The starting design is a 76-residue minibinder modelled against the MPN domain of Smlt0399, a UPF0758 protein from Stenotrophomonas maltophilia. Every structure and ranking here comes from computed predictions of the interface, and none from measurement.

Target sequence: VGNNPAAVGRYLQHRLRGQAREVFMALFLDNRHRLIACEELFHGTINAAPVYPREVVRRALLHNAAAVILSHNHPSGDPEPSSADTRITDELQQALAMVDVRLLDHFVVGEGRPVSFAERGLL

Starting design: MSVVEKFAAVVERRLKELSKSPRAMKTYLLELGIVLTGDEELLEALVKVAREWGFEVIFDKNENVIGIIQTGPPKQ

Computed backbone of the complex, before any changes:
């Protein structure tokens, strides 16, 4: 269900576009990459979306997730990842790896086609 | 299983994988403890597992994890 970046991107675009605030989401997947849960982890004020690695780790364990796909929107409409987006993605990848959970991708949703970290070589 | 029990099981498994290197176990526990600072429940679980493996988690006055010391032989 989440093994095609274009299909995942369309799902996330549908779910997240047009939001006035940053919304950070996690898709929790089993070891065959089937979606087992989808959670909104944070709703921020404009230009702020603090995401705590400890919360993502806790949620991954709760769901028995083997893998996670992350997503958030940019209310500006520009889907280009920021340096802050890259930094938190690295932190989450490291934290999840400590509990044997793979971070497969991070999608940034704005206007038009979402940007995939994996497609950009940022994962 | 509770999230605490699931967490403890994952930590135990990783420590078994690292058991030939007390230095690697300390690094793992330290980095994980830093990530978990602020989650009292999981941090307490980490402390309990670390003790079983011969390590103490060291906190500063603000409850931040700042170190790991070996207090006994590592569990095999």
């Amino acid at each position: 269900v989440g093994n095609n970046p274009a299909a995942v991107g369309r799902y996330l675009q549908h779910r997240l576009r047009g939001q006035a605030r940053e919304v950070f989401m996690a898709l929790f997947l089993d070891n065959r990459h089937r979606l087992i849960a989808c959670e909104e982890l944070f709703h921020g004020t404009i230009n702020a979306a603090p995401v705590y690695p400890r919360e993502v780790v806790r949620r991954a364990l709760l769901h028995n997730a083997a893998a996670v796909i992350l997503s958030h929107n940019h209310p500006s409409g520009d889907p280009e990842p920021s340096s802050a987006d890259t930094r938190i993605t690295d932190e989450l990848q490291q934290a999840l790896a400590m509990v044997d959970v793979r971070l497969l991708d991070h999608f940034v949703v704005g206007e038009g086609r979402p940007v995939s970290f994996a497609e950009r070589g940022l994962l | 299983m509770s999230v605490v029990e699931k967490f403890a099981a994952v930590v135990e498994r990783r420590l078994k994988e690292l058991s030939k290197s007390p230095r690697a176990m300390k690094t793992y526990l330290l980095e994980l403890g830093i990530v978990l600072t602020g989650d009292e429940e999981l941090l307490e679980a980490l402390v309990k597992v670390a003790r079983e493996w011969g390590f103490e988690v060291i906190f500063d006055k603000n409850e931040n994890v700042i170190g790991i010391i070996q207090t006994g032989p590592p569990k095999q």

The binder sits across two helical stretches of the target, one around Arg54 to Leu62 and the other around Ala95 to Val99. On binder helix 1, Val3 rests against target Arg58 and Leu62, Phe7 against target Leu61 and Val99, and Val10 against target Val99. Binder Lys6 hydrogen-bonds to target Asn64 and to the backbone of target Leu61 and Leu62. Further along, binder Arg13 and Arg14 form salt bridges with target Asp100, and Arg14 also hydrogen-bonds to the backbone of target Ala97.

Binder helix 2 surrounds target Met98 with Tyr28, Glu31, Leu32 and Val35. The tyrosine also hydrogen-bonds to the methionine's backbone, and the valine reaches target Ala95. In the following loop, the backbone of binder Thr37 hydrogen-bonds to target Arg54. Binder Asp39 and Glu41 form salt bridges with target Arg58, while binder Leu42 lies against it.

All substitutions are in the binder. Each design is made from the current lead and compared with it, and the starting design holds that place to begin with.

The first design changes leucine 42 to tyrosine, and predicted binding is weaker. Leu42, on helix 3, provides a nonpolar surface for the long side chain of target Arg58. The tyrosine variant cannot be placed reliably on the target, so its contacts are unknown. A longer, rigid ring may fit poorly beside an arginine that is also engaged in salt bridges. Leucine stays.

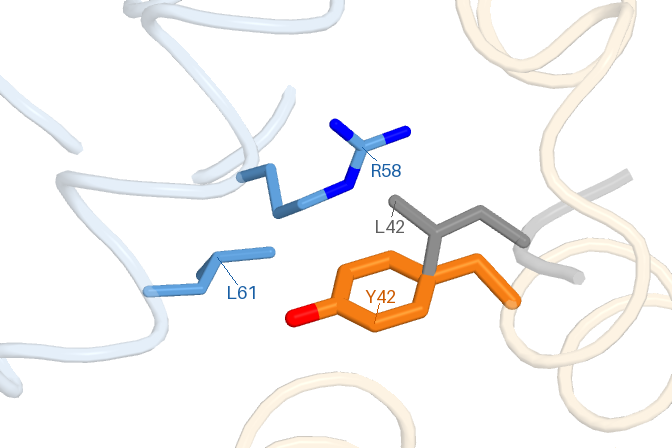
Binder leucine 42 to tyrosine, with the old side chain in gray, the new one in orange, and target Arg58 and Leu61 in blue. Here and below, any dashes link polar atoms that lie close in one sampled model; the text follows the consensus of the predictions, so the two can differ.

The next design combines valine 3 to tyrosine with leucine 36 to glutamate. It ranks lower than the current lead. Val3 lies against target Arg58 and Leu62, whereas Leu36, at the end of helix 2, only grazes target Arg54. A glutamate near an arginine could in principle form a salt bridge, but the modelled complex is too uncertain to show what either new residue does. This design alone cannot assign the loss to either substitution, and neither is kept.

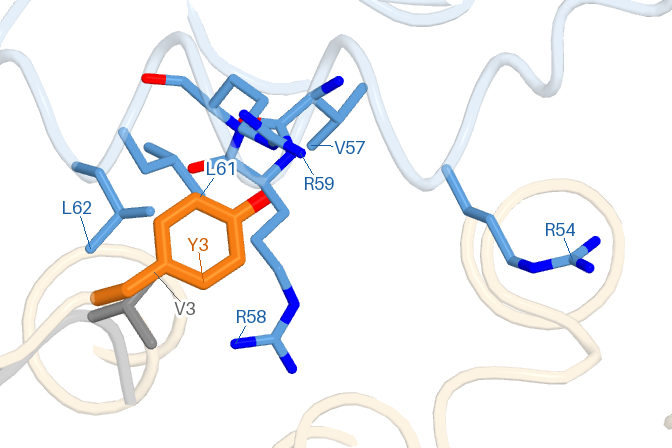
Binder valine 3 to tyrosine, with the variant laid onto the earlier design's pose near target Arg58, Leu61 and Leu62.

Leucine 36 to aspartate, made alone, is predicted to be deleterious. The leucine's contact with target Arg54 is marginal, and there is no dependable geometry for the aspartate, so the contacts explain little. Aspartate is a poor helix former and costly to bury, so one possibility is that it unsettles the end of helix 2. Both designs with an acid at this position fall behind, despite the positive charge nearby.

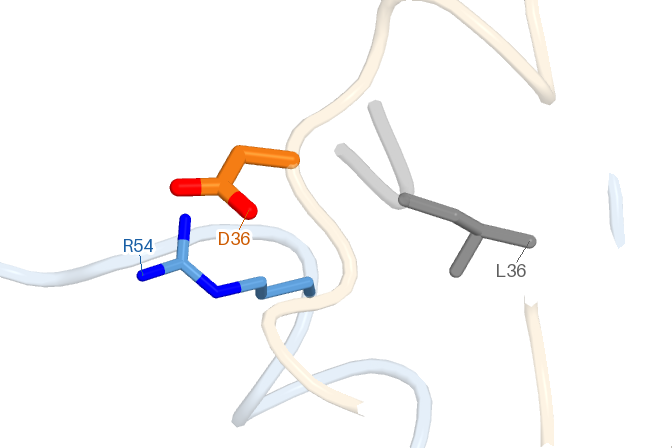
Binder leucine 36 to aspartate beside target Arg54, with the variant superimposed on the earlier design's pose.

Changing aspartate 39 to isoleucine gives a design that comes out behind in the prediction. From the loop between helices 2 and 3, Asp39 pairs with target Arg58. The variant's position on the target is unresolved, but a hydrocarbon side chain cannot form that salt bridge, and its loss is a likely cause.

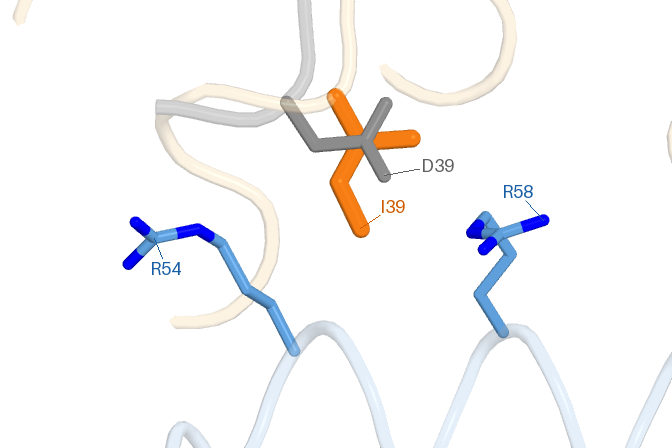
Binder aspartate 39 to isoleucine, shown with target Arg54 and Arg58.

Aspartate 39 to glutamate also ranks lower. Glutamate keeps the charge that pairs with target Arg58 but carries it one methylene further from the backbone, and the prediction does not settle where it goes. Taken with the isoleucine result, this suggests that charge alone is not enough. The short reach of aspartate, or its suitability for a turn, may matter as well, and Asp39 is retained.

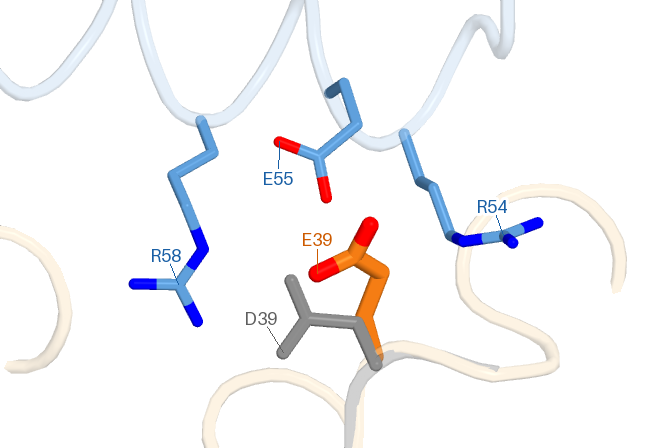
Binder aspartate 39 to glutamate, overlaid on the earlier design's pose, with target Arg54, Glu55 and Arg58.

With glutamate 41 to alanine, predicted binding is weaker. Glu41, on helix 3, is the other acidic partner of target Arg58. No trustworthy arrangement emerges for the variant, though alanine has neither the charge nor the length to replace that interaction. Because alanine is generally comfortable in a helix, the missing salt bridge is a more plausible explanation than a damaged fold.

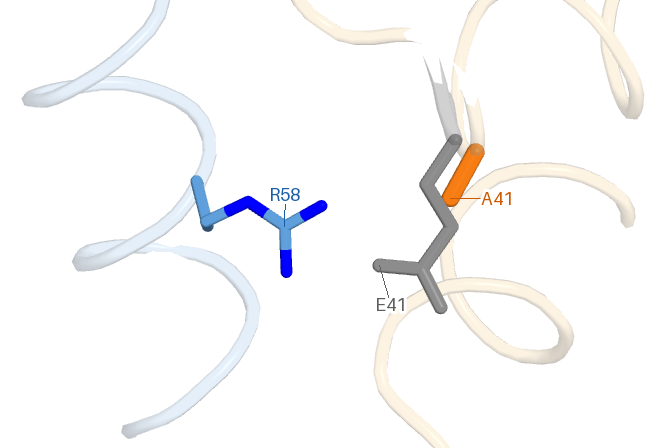
Binder glutamate 41 to alanine, shown with target Arg58.

Valine 3 to tyrosine, this time on its own, is predicted to be neutral. Whether the ring takes over the valine's contacts with target Arg58 and Leu62 is unclear, since the placement is again uncertain. The result does help interpret the earlier pair: leucine 36 to glutamate probably accounts for that loss, in line with the aspartate at the same position. The starting design remains the current lead.

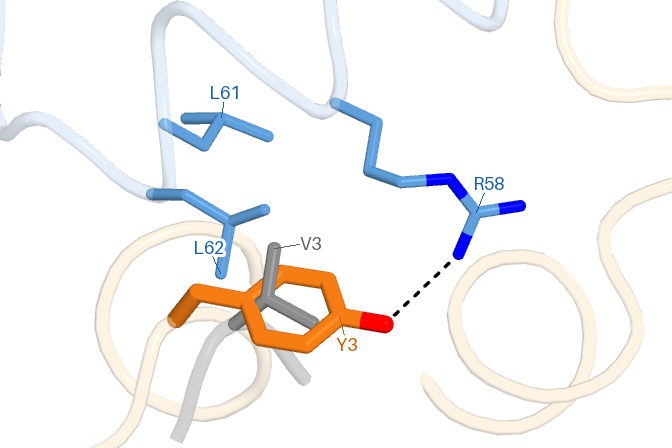
Binder valine 3 to tyrosine, shown with target Arg58, Leu61 and Leu62.

A design with leucine 32 to tyrosine comes out behind in the prediction. Leu32 belongs to the group of helix 2 side chains around target Met98. The tyrosine's contacts cannot be read with any confidence, but a large, flat ring may be difficult to accommodate in the space that the branched leucine fills. The substitution is dropped.

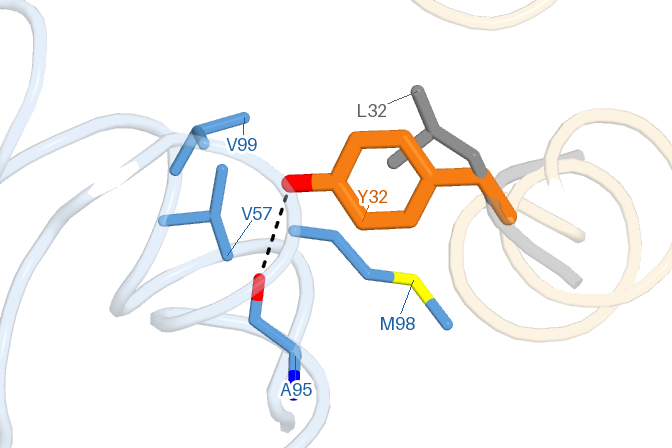
Binder leucine 32 to tyrosine, shown with target Val57, Ala95, Met98 and Val99.

Arginine 14 to lysine is predicted to be beneficial. The arginine on helix 1 forms a salt bridge with target Asp100 and a hydrogen bond to the backbone of target Ala97. Lysine gives up the hydrogen bond, keeps the salt bridge and settles against Asp100. Binder Glu17 also comes close to that aspartate, a meeting of like charges that would normally be unfavorable. The contacts therefore do not fully explain the gain, although the slimmer lysine may fit this target loop more easily. This design becomes the current lead.

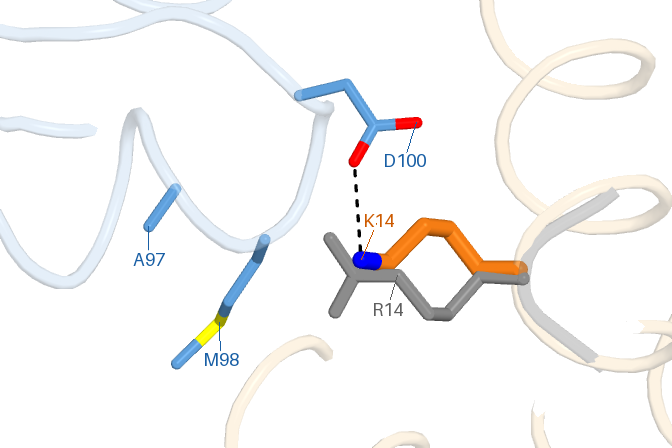
Binder arginine 14 to lysine, shown with target Ala97, Met98 and Asp100.

On the Lys14 background, leucine 32 to phenylalanine ranks lower. The leucine lies against target Met98, while the variant yields no reliable model of the complex. Phenylalanine lacks the hydroxyl of tyrosine and still falls behind, which points to the size or shape of the ring as the shared difficulty. Leu32 stays.

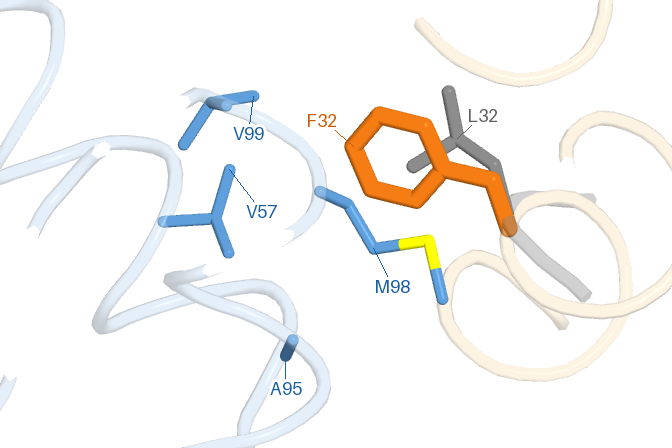
Binder leucine 32 to phenylalanine, shown with target Val57, Ala95, Met98 and Val99.

The next design pairs glycine 38 to glutamine with glutamate 41 to tyrosine, and predicted binding is far weaker. In the current lead, Gly38 only brushes target Arg54, and Glu41 pairs with target Arg58. Neither replacement can be located with confidence. Tyrosine removes the charge at position 41, as alanine does, and glutamine may resist a loop conformation that glycine adopts easily. Either or both could contribute to the large drop, and neither is carried forward.

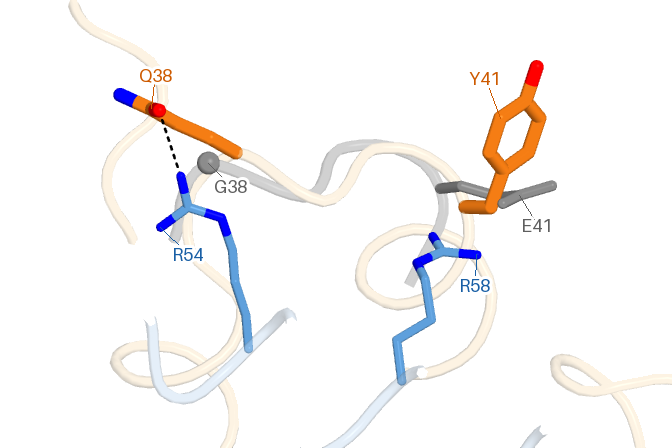
Binder glycine 38 to glutamine and glutamate 41 to tyrosine, shown with target Arg54 and Arg58.

Glutamate 31 to arginine comes out ahead in the prediction. The glutamate on helix 2 rests against target Met98. Arginine preserves that contact and adds a hydrogen bond to target Gln94. Its structure plausibly suits both jobs, with a nonpolar stem to lie along the methionine and a guanidinium tip to reach the glutamine. The current lead now carries Lys14 and Arg31.

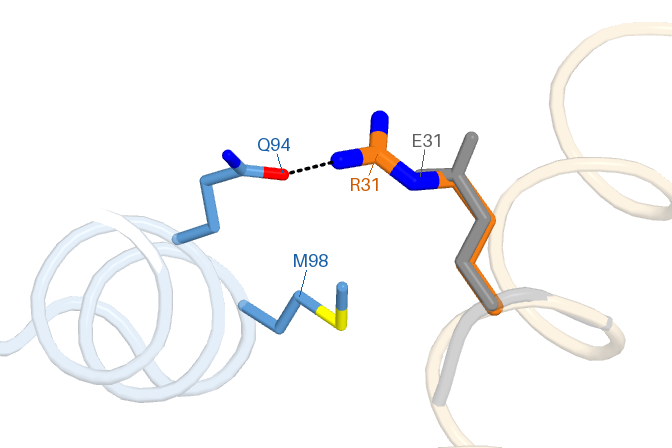
Binder glutamate 31 to arginine, shown with target Gln94 and Met98.

Valine 4 to proline and phenylalanine 7 to leucine enter together, and predicted binding is stronger. Position 4 makes no lasting contact with the target as either residue. Leu7 sits against target Leu61, as Phe7 does in the current lead, and binder Val3 loses its contact with target Arg58. No added interaction accounts for the gain. Leucine may fit this nonpolar patch more neatly, or proline, which is tolerated in a helix's first turn, may help define the start of helix 1. The effects cannot be separated, and both substitutions pass into the current lead.

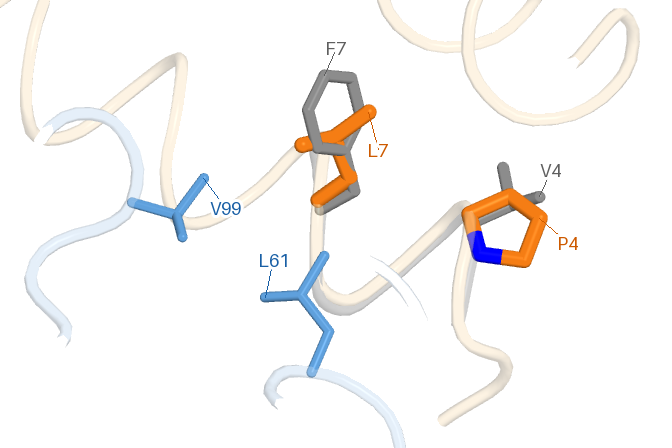
Binder valine 4 to proline and phenylalanine 7 to leucine, shown with target Leu61 and Val99.

Isoleucine 66 to valine ranks higher. This position is on the binder's second strand, and neither side chain engages the target consistently, so the interface contacts offer no explanation. Valine keeps the branching that suits a strand while being one carbon smaller, which might ease packing within the binder. Val66 joins the current lead.

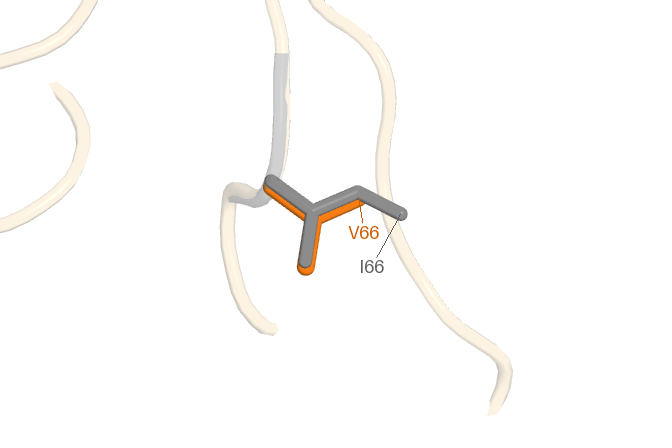
Binder isoleucine 66 to valine, with no target residue near enough to be drawn.

Threonine 37 to glycine leaves predicted binding about the same. The hydrogen bond from this loop position to target Arg54 uses the binder's backbone, and it persists with glycine. The threonine side chain thus appears to contribute little, and the current lead is unchanged.

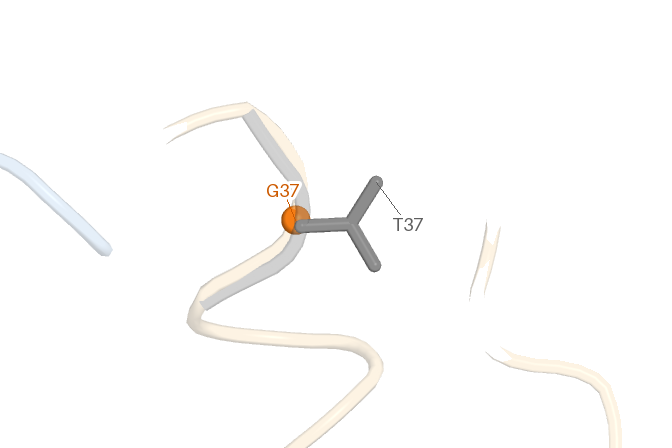
Binder threonine 37 to glycine, with no target residue within drawing range.

Threonine 37 to aspartate is likewise predicted to be neutral. The backbone hydrogen bond to target Arg54 remains, and the new carboxylate forms no salt bridge with it. Threonine, glycine and aspartate rank alike, as might be expected where the main chain makes the contact. Thr37 is kept.

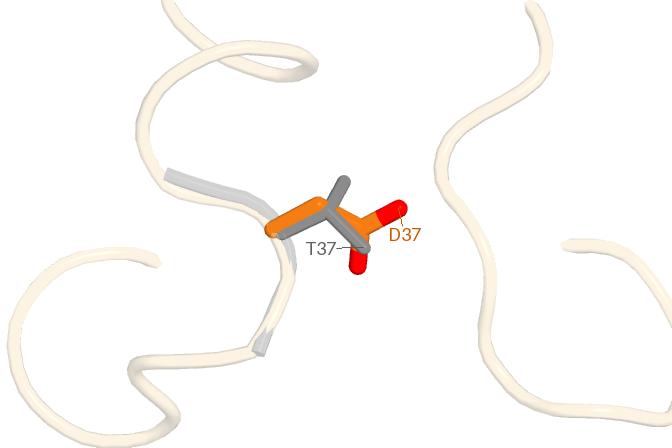
Binder threonine 37 to aspartate, with no target residue close enough to appear.

A design combining tyrosine 28 to tryptophan with aspartate 39 to glutamine ranks far lower. Tryptophan still lies against target Met98 but loses the tyrosine's hydrogen bond to its backbone. Glutamine rests against target Arg54, and the aspartate's salt bridge to target Arg58 is gone. The changes spread further: binder Glu41 loses its own salt bridge to Arg58, binder Lys14 no longer nestles against target Asp100, and binder Glu17 is no longer near that aspartate. Losing polar anchors on both target helices probably outweighs any relief of charge repulsion, though each substitution's share is unknown. Neither is kept.

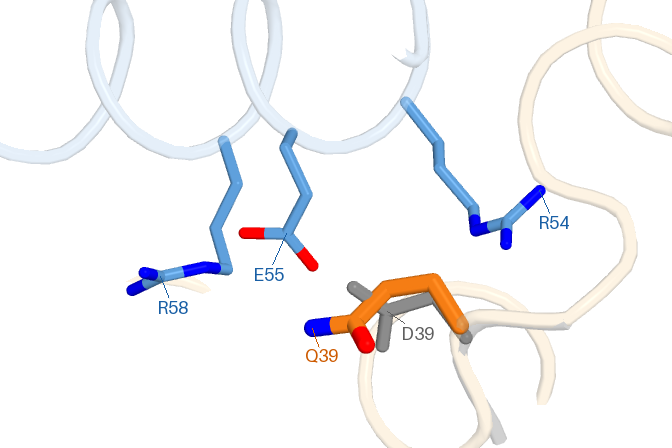
Binder aspartate 39 to glutamine, shown with target Arg54, Glu55 and Arg58.

The best design overall carries valine 4 to proline, phenylalanine 7 to leucine, arginine 14 to lysine, glutamate 31 to arginine and isoleucine 66 to valine. It ranks far higher than the starting design, and its interface is predicted with confidence.

Final design: MSVPEKLAAVVERKLKELSKSPRAMKTYLLRLGIVLTGDEELLEALVKVAREWGFEVIFDKNENVVGIIQTGPPKQ

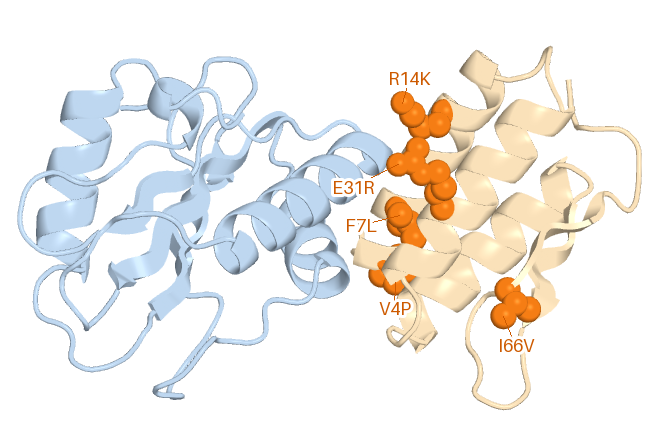
The whole final complex, with the target in pale blue, the binder in pale orange and the side chains that differ from the start as orange spheres.

Against this target, the predictions favor a binder that meets target Arg58 with acidic side chains and a compact nonpolar one: binder Asp39, Glu41 and Leu42. Every design that alters this group ranks lower, even when aspartate merely becomes glutamate. Nearby target Arg54 is held through the backbone of binder position 37, which tolerates glycine or aspartate, whereas acids at binder position 36 are disfavored. Binder Gly38 is replaced only in a pair, so keeping it is a precaution.

Around target Met98, the favored binder arrangement is Tyr28 with its hydrogen bond to the target backbone, aliphatic Leu32 and Val35, and Arg31 reaching to target Gln94. On binder helix 1, Val3, Leu7 and Val10 cover the target's nonpolar Leu61, Leu62 and Val99, while Lys6 supplies hydrogen bonds around target Asn64. Binder Arg13 and Lys14 complement target Asp100, with lysine preferred to arginine at position 14. The roles of binder Lys6, Val10, Arg13 and Val35 rest on modelled contacts alone, since none is varied. Away from the interface, the predictions favor binder Val66, and they support Pro4 only in combination with Leu7.

The changes to avoid, on these predictions, are aromatic rings in place of binder Leu32 or Leu42, an acid in place of binder Leu36, lengthening binder Asp39, and removing negative charge from around target Arg58.